# Mutating a minibinder against a putative BYS1 domain protein

Target, a putative BYS1 domain protein from Botryosphaeriaceae: MKLIAPLAALAFVSTASAALQGKMINNCKIPVYAKTTRGGSAASAYDSREMVKVPPGGVYYAKVKTVNNAPGVCLNVQPTPDPAWKNVYQVEFAQSDTPGTSDGTASWAWYDLSTVDASPFKNRWRRLEVAGMSKACRVLECAPGRTDCEWPVPEKGEMGDCKSGKDAEIVFTLCRK

Starting binder, 70 residues: MDRKELERLAHRFFFFMPKFGRHPRGSTREELKEAFVEYVSKVYGSIDESEIDEAREVFDEVYDLMERSR

This is the structural model for those sequences.
Amino acid sequence: MKLIAPLAALAFVSTASAALQGKMINNCKIPVYAKTTRGGSAASAYDSREMVKVPPGGVYYAKVKTVNNAPGVCLNVQPTPDPAWKNVYQVEFAQSDTPGTSDGTASWAWYDLSTVDASPFKNRWRRLEVAGMSKACRVLECAPGRTDCEWPVPEKGEMGDCKSGKDAEIVFTLCRK
Amino acid sequence: MDRKELERLAHRFFFFMPKFGRHPRGSTREELKEAFVEYVSKVYGSIDESEIDEAREVFDEVYDLMERSR
Repeated sequence: MKLIAPLAALAFVSTASAALQGKMINNCKIPVYAKTTRGGSAASAYDSREMVKVPPGGVYYAKVKTVNNAPGVCLNVQPTPDPAWKNVYQVEFAQSDTPGTSDGTASWAWYDLSTVDASPFKNRWRRLEVAGMSKACRVLECAPGRTDCEWPVPEKGEMGDCKSGKDAEIVFTLCRK
Repeated sequence: MDRKELERLAHRFFFFMPKFGRHPRGSTREELKEAFVEYVSKVYGSIDESEIDEAREVFDEVYDLMERSR
């Protein structure tokens, strides 16, 4: 259908959602150490490099946002200031158009808690949620000692996906207050 | 082999598997597709020829969507 009444023309306008931002809230009584990475080609990959100490009660904001339909952002978190990041917990999130389409909406969030490298926080509360939603997305949450909210091996794990709105934010909370 | 789950694996492969999908720098589309088939084979233990074909098809669908929107 080509041009129709002004109101119907507005019905054809589609706007993309904003790129997804992510953060980690440290509710533990110990400091943790964080950095941001994003996958992709050499031209689009990102590594913040700097190890940021996140004190008890502190918040770490990812240094980059998602790129639509591209490799995701990772909040890398570890309990010690190890420059090799060998004992690293990975909070991963990405953004896409509606699954199965290239509609330009940037309307889908993908997120997981990866323990493929390590599981340094197994005995602490871990919660990953999509904040700023009018309709709830799946929360990935483990009480201390549980691992059934996580992606522990490349072949098998838990991942959330959810239609996201313009105000969506990926929020990882470590420990309970 | 559930097609919907295969699509979820493909999204994980493209979005989150830099270490598993830490493809040699400069990997071709065909190299990535075969890496994905190998990944699927590890998930299911073994897959037959029709399942390999389906994995390649799903890879191509997701790859095309990612390329189209870049």

The site was a strand surface bordered by loops, bearing the target's Ala94 and Trp110 and the acidic Glu92 and Asp112. Binder helix 1 lay on this surface, helix 2 met the target's Pro154 and Glu155, and helix 3 reached its Asn69 and Gly100–Ser102 loop. Nothing was measured in the lab: every structure and outcome was computed.

## Variant 1

Phenylalanine 16 went to tryptophan, alanine 35 to aspartate, lysine 42 to glutamate and methionine 66 to arginine. Phe16 had nestled among the target's Phe93, Ala94 and Trp110, while Lys42 touched target Glu155, Met66 touched target Asn69 and Ala35 had no partner. The predicted hold was far looser than the starting design's. No reliable pose emerged; crowding at 16 or repulsion at 42 may have contributed.

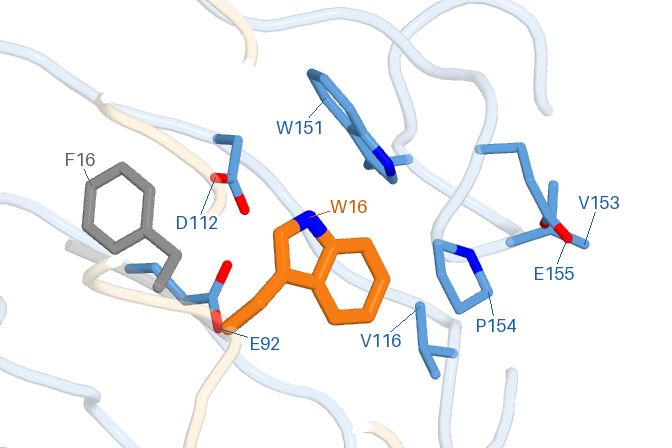
Phenylalanine 16 to tryptophan, overlaid on the earlier pose, with the old side chain gray, the new orange and target residues, including Glu92 and Trp151, blue. The close-ups each come from a single predicted structure, whose polar contacts are dashed; the text goes by what most predictions agree on, which may be fewer bonds.

## Variant 2

Lysine 19 went to arginine and phenylalanine 20 to tyrosine; neither had touched the target consistently. Predicted binding was essentially unchanged. These chemically similar replacements found no partners either, and the starting design stayed.

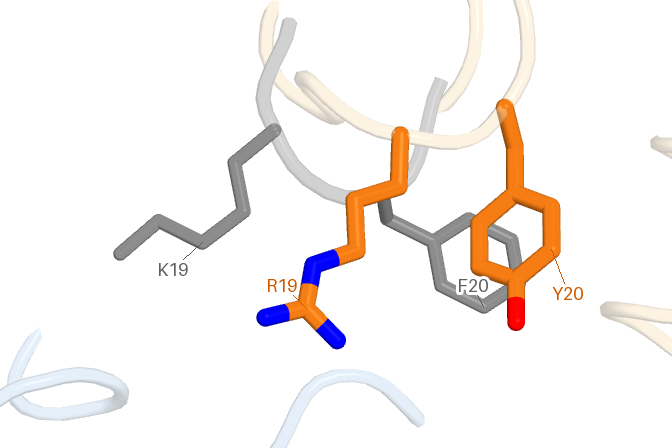
Lysine 19 to arginine and phenylalanine 20 to tyrosine, with the old binder overlaid on the new pose and no target residue near enough to draw.

## Variant 3

Arginine 12 and phenylalanine 15 each went to glutamate. Arg12 had formed salt bridges with the target's Glu92 and Asp112, and Phe15 had rested on its Ala70, Ala94 and Trp110. Predicted affinity fell sharply, leaving no credible pose. Acids probably suited neither the acidic pair nor the nonpolar patch.

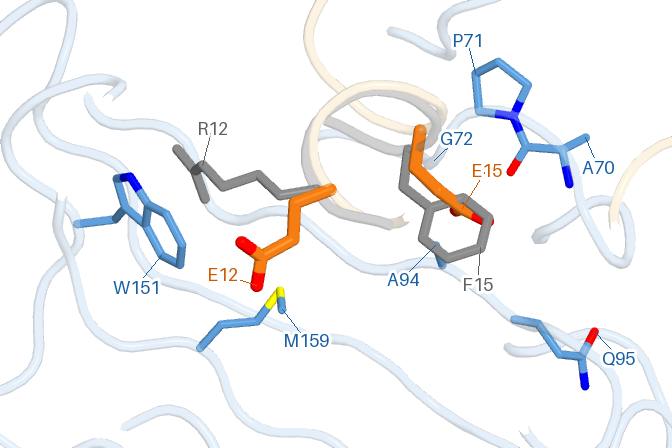
Arginine 12 and phenylalanine 15 to glutamate, overlaid on the earlier pose near target Ala70, Ala94 and Trp151.

## Variant 4

Leucine 65, which lay against the target's Gly100–Ser102 loop, went to glutamine. Modelled binding improved, making this the running best. Gln65 still touched target Thr101 and added a hydrogen bond to the Gly100 backbone, suggesting that this loop favored a polar partner.

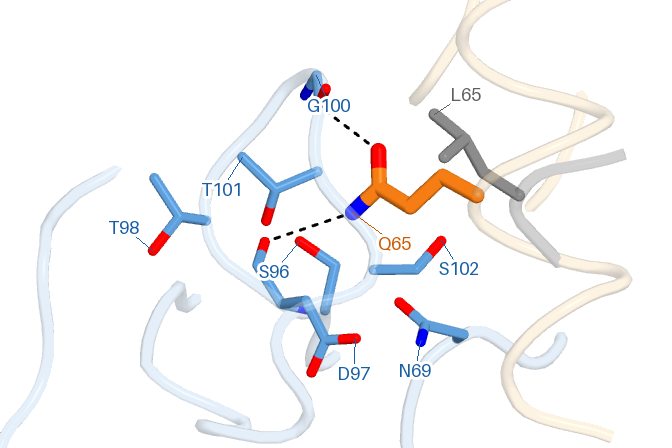
Leucine 65 to glutamine beside target Gly100, Thr101 and Ser102.

## Variant 5

Phenylalanine 16, seated on the target's Glu92–Ala94 strand and Trp110, went to glycine. The mutation was predicted to be strongly affinity-reducing, and the binder found no dependable pose. Glycine likely left a cavity and destabilized the helix.

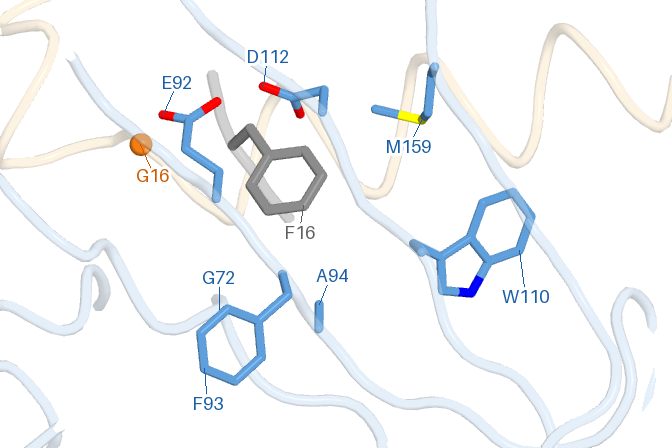
Phenylalanine 16 to glycine near target Phe93, Ala94 and Trp110.

## Variant 6

Histidine 11, which touched the target's Trp110, went to tyrosine, and leucine 32, with no steady contact, to alanine. The prediction was enhanced binding, and both mutations were kept. In a shifted pose, Tyr11 spanned target Trp110 and Pro99 and hydrogen-bonded to the Gly100 backbone. Its longer reach was the likelier cause, since Ala32 made no contact.

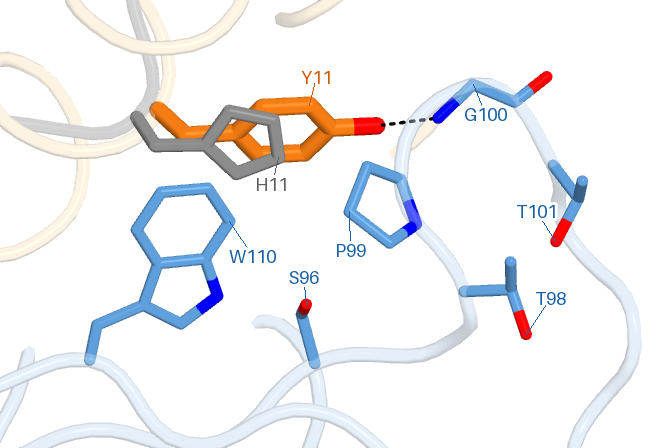
Histidine 11 to tyrosine near target Pro99, Gly100 and Trp110.

## Variant 7

Tyrosine 11 went to histidine, alanine 35 to aspartate, glutamine 65 to leucine and methionine 66 to leucine. Tyr11 and Gln65 had met the target's Pro99–Gly100 stretch, Met66 its Asn69, and Ala35 nothing. Judged against the running best, the predicted hold was looser. The pose moved, and His11 reached only target Trp110. Reversing two previously retained mutations probably accounted for the decline.

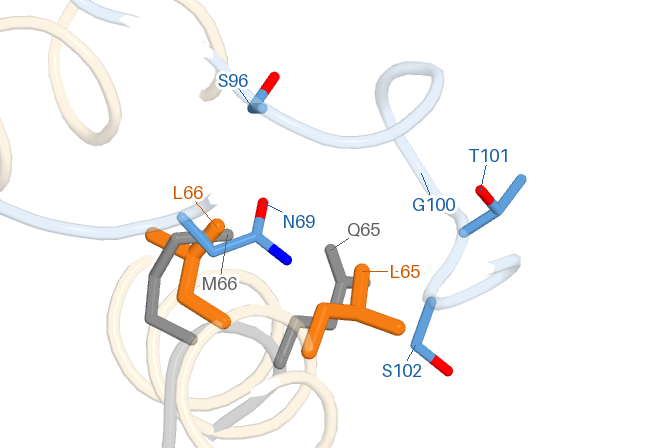
Glutamine 65 and methionine 66 to leucine near target Asn69, Gly100 and Thr101.

## Variant 8

Lysine 19 went to leucine and phenylalanine 20 to glutamate, both previously without steady partners. The variant showed better predicted binding and became the running best. The binder resettled, with Leu19 against the target's Arg38, Gly72 and Cys74 and its backbone hydrogen-bonded to Gln90. Glu20 hydrogen-bonded to target Ser114, and binder Arg12 regained both salt bridges. These gains apparently outweighed placing Glu20 near the target's acidic pair.

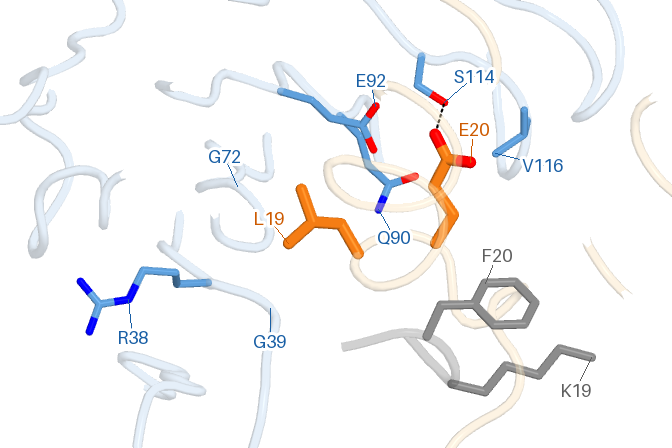
Lysine 19 to leucine and phenylalanine 20 to glutamate near target Arg38, Gln90 and Ser114, with the old binder overlaid on the new pose.

## Variant 9

Phenylalanine 15 went to leucine and glutamine 65 to histidine. Phe15 had covered the target's Ala70, Ala94 and Trp110, and Gln65 now hydrogen-bonded to its Asn69 and Thr101. Predicted affinity held about level, so the running best stood. Leu15 kept target Ala94 and Trp110, while His65 hydrogen-bonded to Gly100 and Ser102. Each seemed to preserve the essential chemistry, though opposing effects could have cancelled.

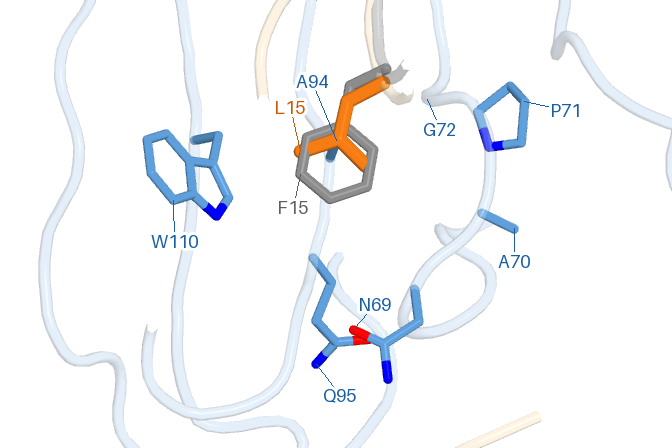
Phenylalanine 15 to leucine near target Ala70, Ala94 and Trp110.

## Variant 10

Tyrosine 11, which linked the target's Trp110 to Pro99 and Gly100, went to glutamate. Modelled binding was severely impaired. The pose shifted, Glu11 touched only target Trp110, and binder Arg8 and Tyr39 lost hydrogen bonds to the target backbone. The ring and hydroxyl had probably helped orient the whole binder.

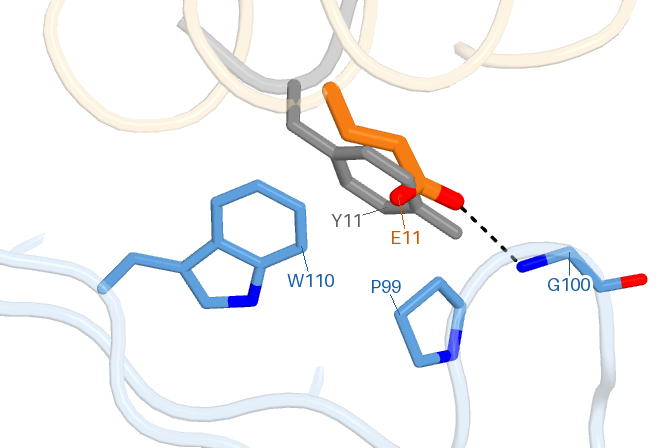
Tyrosine 11 to glutamate near target Pro99, Gly100 and Trp110.

## Variant 11

Arginine 12, salt-bridged to the target's Glu92 and Asp112, went to asparagine. This was computed to be strongly affinity-reducing. Asn12 still touched target Trp151 and Met159 but formed neither bridge, which pointed to the long, positive side chain as the important feature.

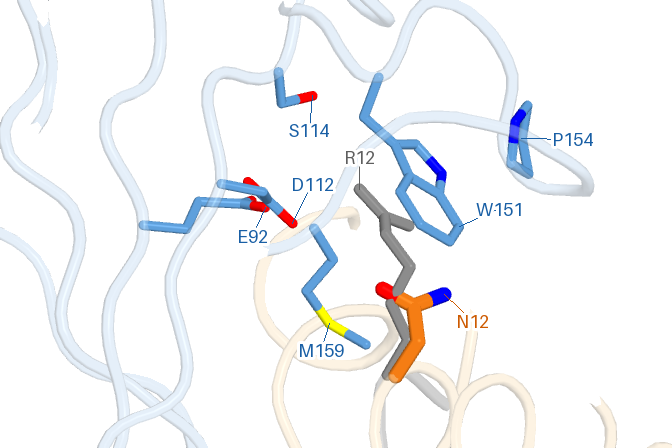
Arginine 12 to asparagine near target Glu92, Asp112 and Trp151.

## Variant 12

Tyrosine 11 went to lysine and glutamate 20 to proline. Tyr11 had reached the target's Pro99, Gly100 and Trp110, and Glu20 its Ser114 and Val116. The prediction was reduced binding. In an altered pose, Lys11 kept only target Trp110, and Pro20 moved to Arg38 and Gly39. Lost hydrogen bonds or a proline-distorted helix could have been responsible.

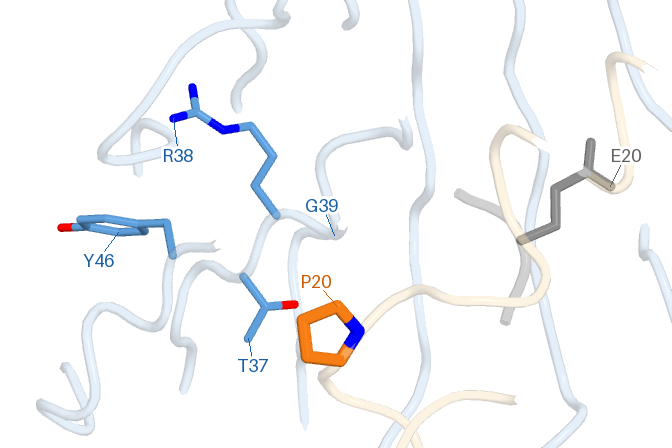
Glutamate 20 to proline near target Arg38 and Gly39, with the old binder overlaid on the new pose.

## Variant 13

Arginine 8 went to aspartate and phenylalanine 16 to serine. Arg8 had paired with the target's Asp161 and Met159 backbone, and Phe16 had sat among its Phe93, Ala94 and Trp110. The predicted hold was far looser, with no trustworthy pose. Shrinking Phe16 may have sufficed, as with glycine, so the cost of the charge reversal remained unknown.

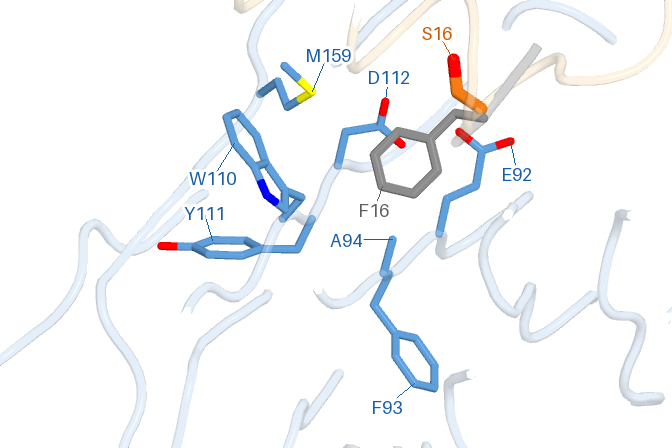
Phenylalanine 16 to serine, overlaid on the earlier pose near target Phe93, Ala94 and Trp110.

## Variant 14

Tyrosine 11 went to histidine, leucine 19 to alanine, isoleucine 52 to valine and glutamine 65 to phenylalanine. Tyr11 and Gln65 had hydrogen-bonded to the target's Gly100–Thr101 backbone, Leu19 had lain against its Arg38 and Cys74, and Ile52 had no partner. Predicted binding was much poorer. His11 and Phe65 formed no hydrogen bonds to the target, and Ala19 only grazed it, so several losses probably added up.

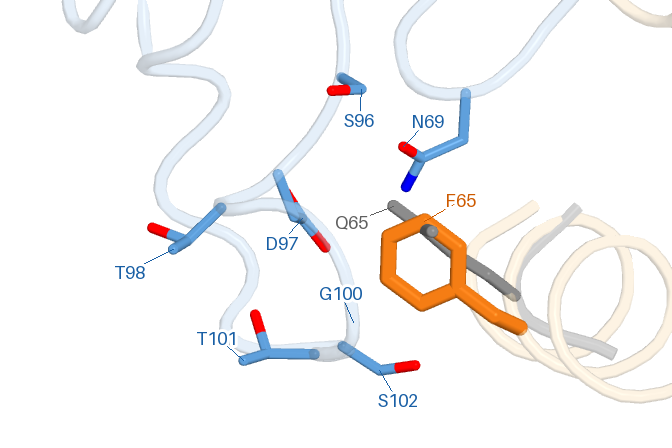
Glutamine 65 to phenylalanine near target Asn69, Asp97 and Thr101.

## Variant 15

Glutamine 65, hydrogen-bonded to the target's Asn69 and Thr101, went to phenylalanine alone. Predicted affinity diminished, though less than in variant 14. Phe65 leaned on target Asp97 and Thr101, and binder Tyr11 lost its bond to target Gly100. Like leucine, the ring seemed a poor substitute for a hydrogen-bonding side chain.

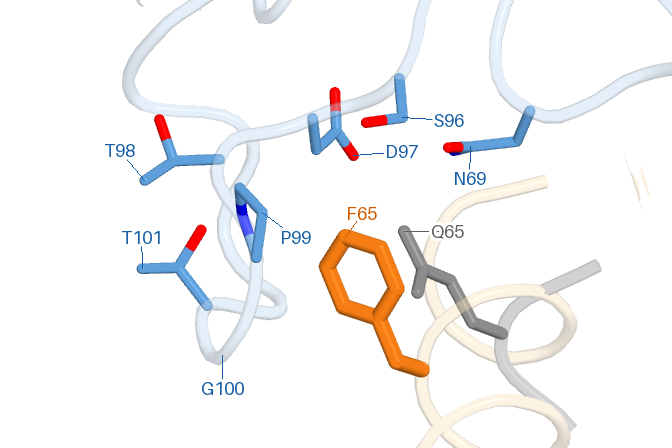
Glutamine 65 to phenylalanine beside target Asp97, Gly100 and Thr101.

## Variant 16

Arginine 25, a loop residue without a target partner, went to proline, and methionine 66, touching the target's Asn69, to leucine. Modelled binding improved, and both were carried forward. Neither gained a partner, but binder Gln65 traded its bond with target Asn69 for one with Ser102, and binder Ser69 bonded to target Asp97. Loop stiffening or a better-seated helix 3 may have helped.

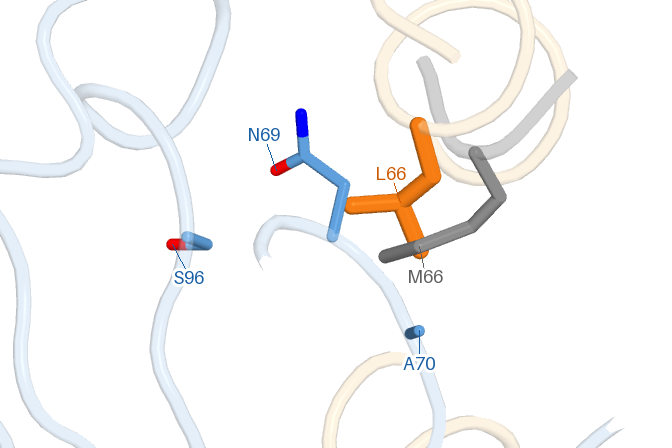
Methionine 66 to leucine near target Asn69, Ala70 and Ser96.

## Variant 17

Phenylalanine 14 went to leucine, arginine 29 to lysine, isoleucine 52 to alanine and serine 69 to glycine. Phe14 had brushed the target's Pro71, Ser69 had hydrogen-bonded to its Asn69 and Asp97, and the others had no partners. The set was predicted to be affinity-enhancing and became the running best. Gly69 kept only a backbone hydrogen bond to target Asn69, and the contacts did not explain the gain.

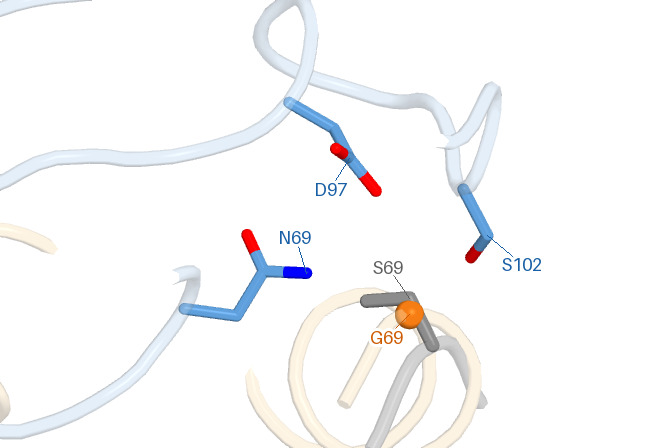
Serine 69 to glycine near target Asn69, Asp97 and Ser102.

## Variant 18

Proline 18, which rested on the target's Pro71, went to isoleucine, and aspartate 53, without a partner, to glutamate. The prediction was reduced binding. Neither new residue held a contact, and binder Leu19 lost its bond to target Gln90. Proline may have shaped the end of helix 1 to fit the site.

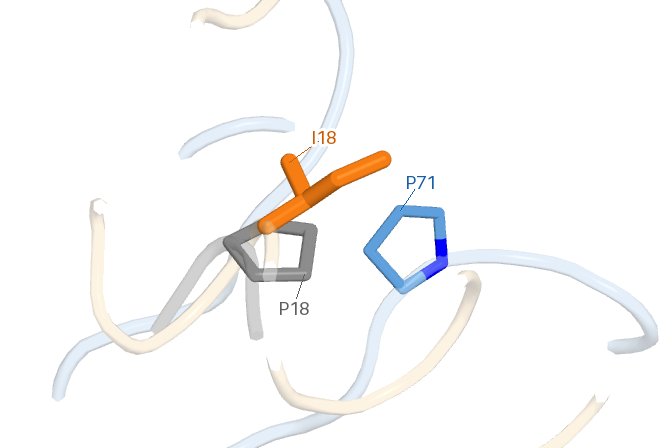
Proline 18 to isoleucine near target Pro71.

## The best design

Variant 17 was the overall best, combining the mutations of variants 4, 6, 8, 16 and 17. Its interface was confidently modelled, and its predicted binding far exceeded the starting design's.

Final sequence: MDRKELERLAYRFLFFMPLEGRHPPGSTKEEAKEAFVEYVSKVYGSIDESEADEAREVFDEVYDQLERGR

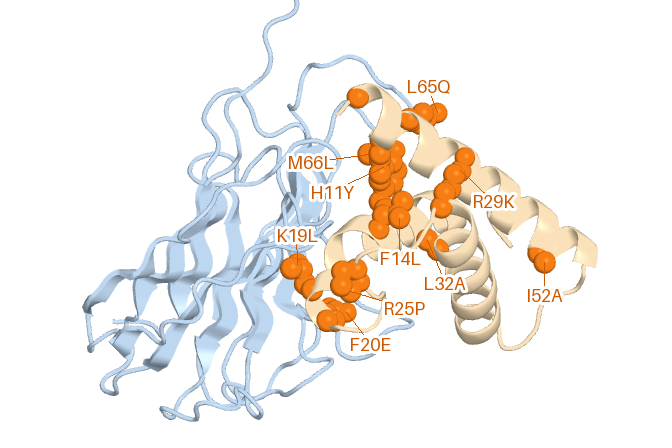
The final complex, with the target pale blue, the binder pale orange and side chains differing from the start as orange spheres.

## What the target favored

The predictions favored an interface carried by binder helix 1: phenylalanine at 16 and a sizeable nonpolar residue at 15 over the target's Ala94 and Trp110, arginine at 12 for its Glu92 and Asp112, and tyrosine at 11 reaching its Pro99 and Gly100. On helix 3, they favored a hydrogen-bonding residue at 65, such as glutamine, facing the target's Gly100–Ser102 loop. Binder Leu19 with Glu20 extended the interface, and Arg8 and Pro18 looked worth keeping, though none of these was mutated alone.

The predictions argued against shrinking Phe16, removing the charge at 12, placing glutamate at 11 or putting a purely nonpolar side chain at 65.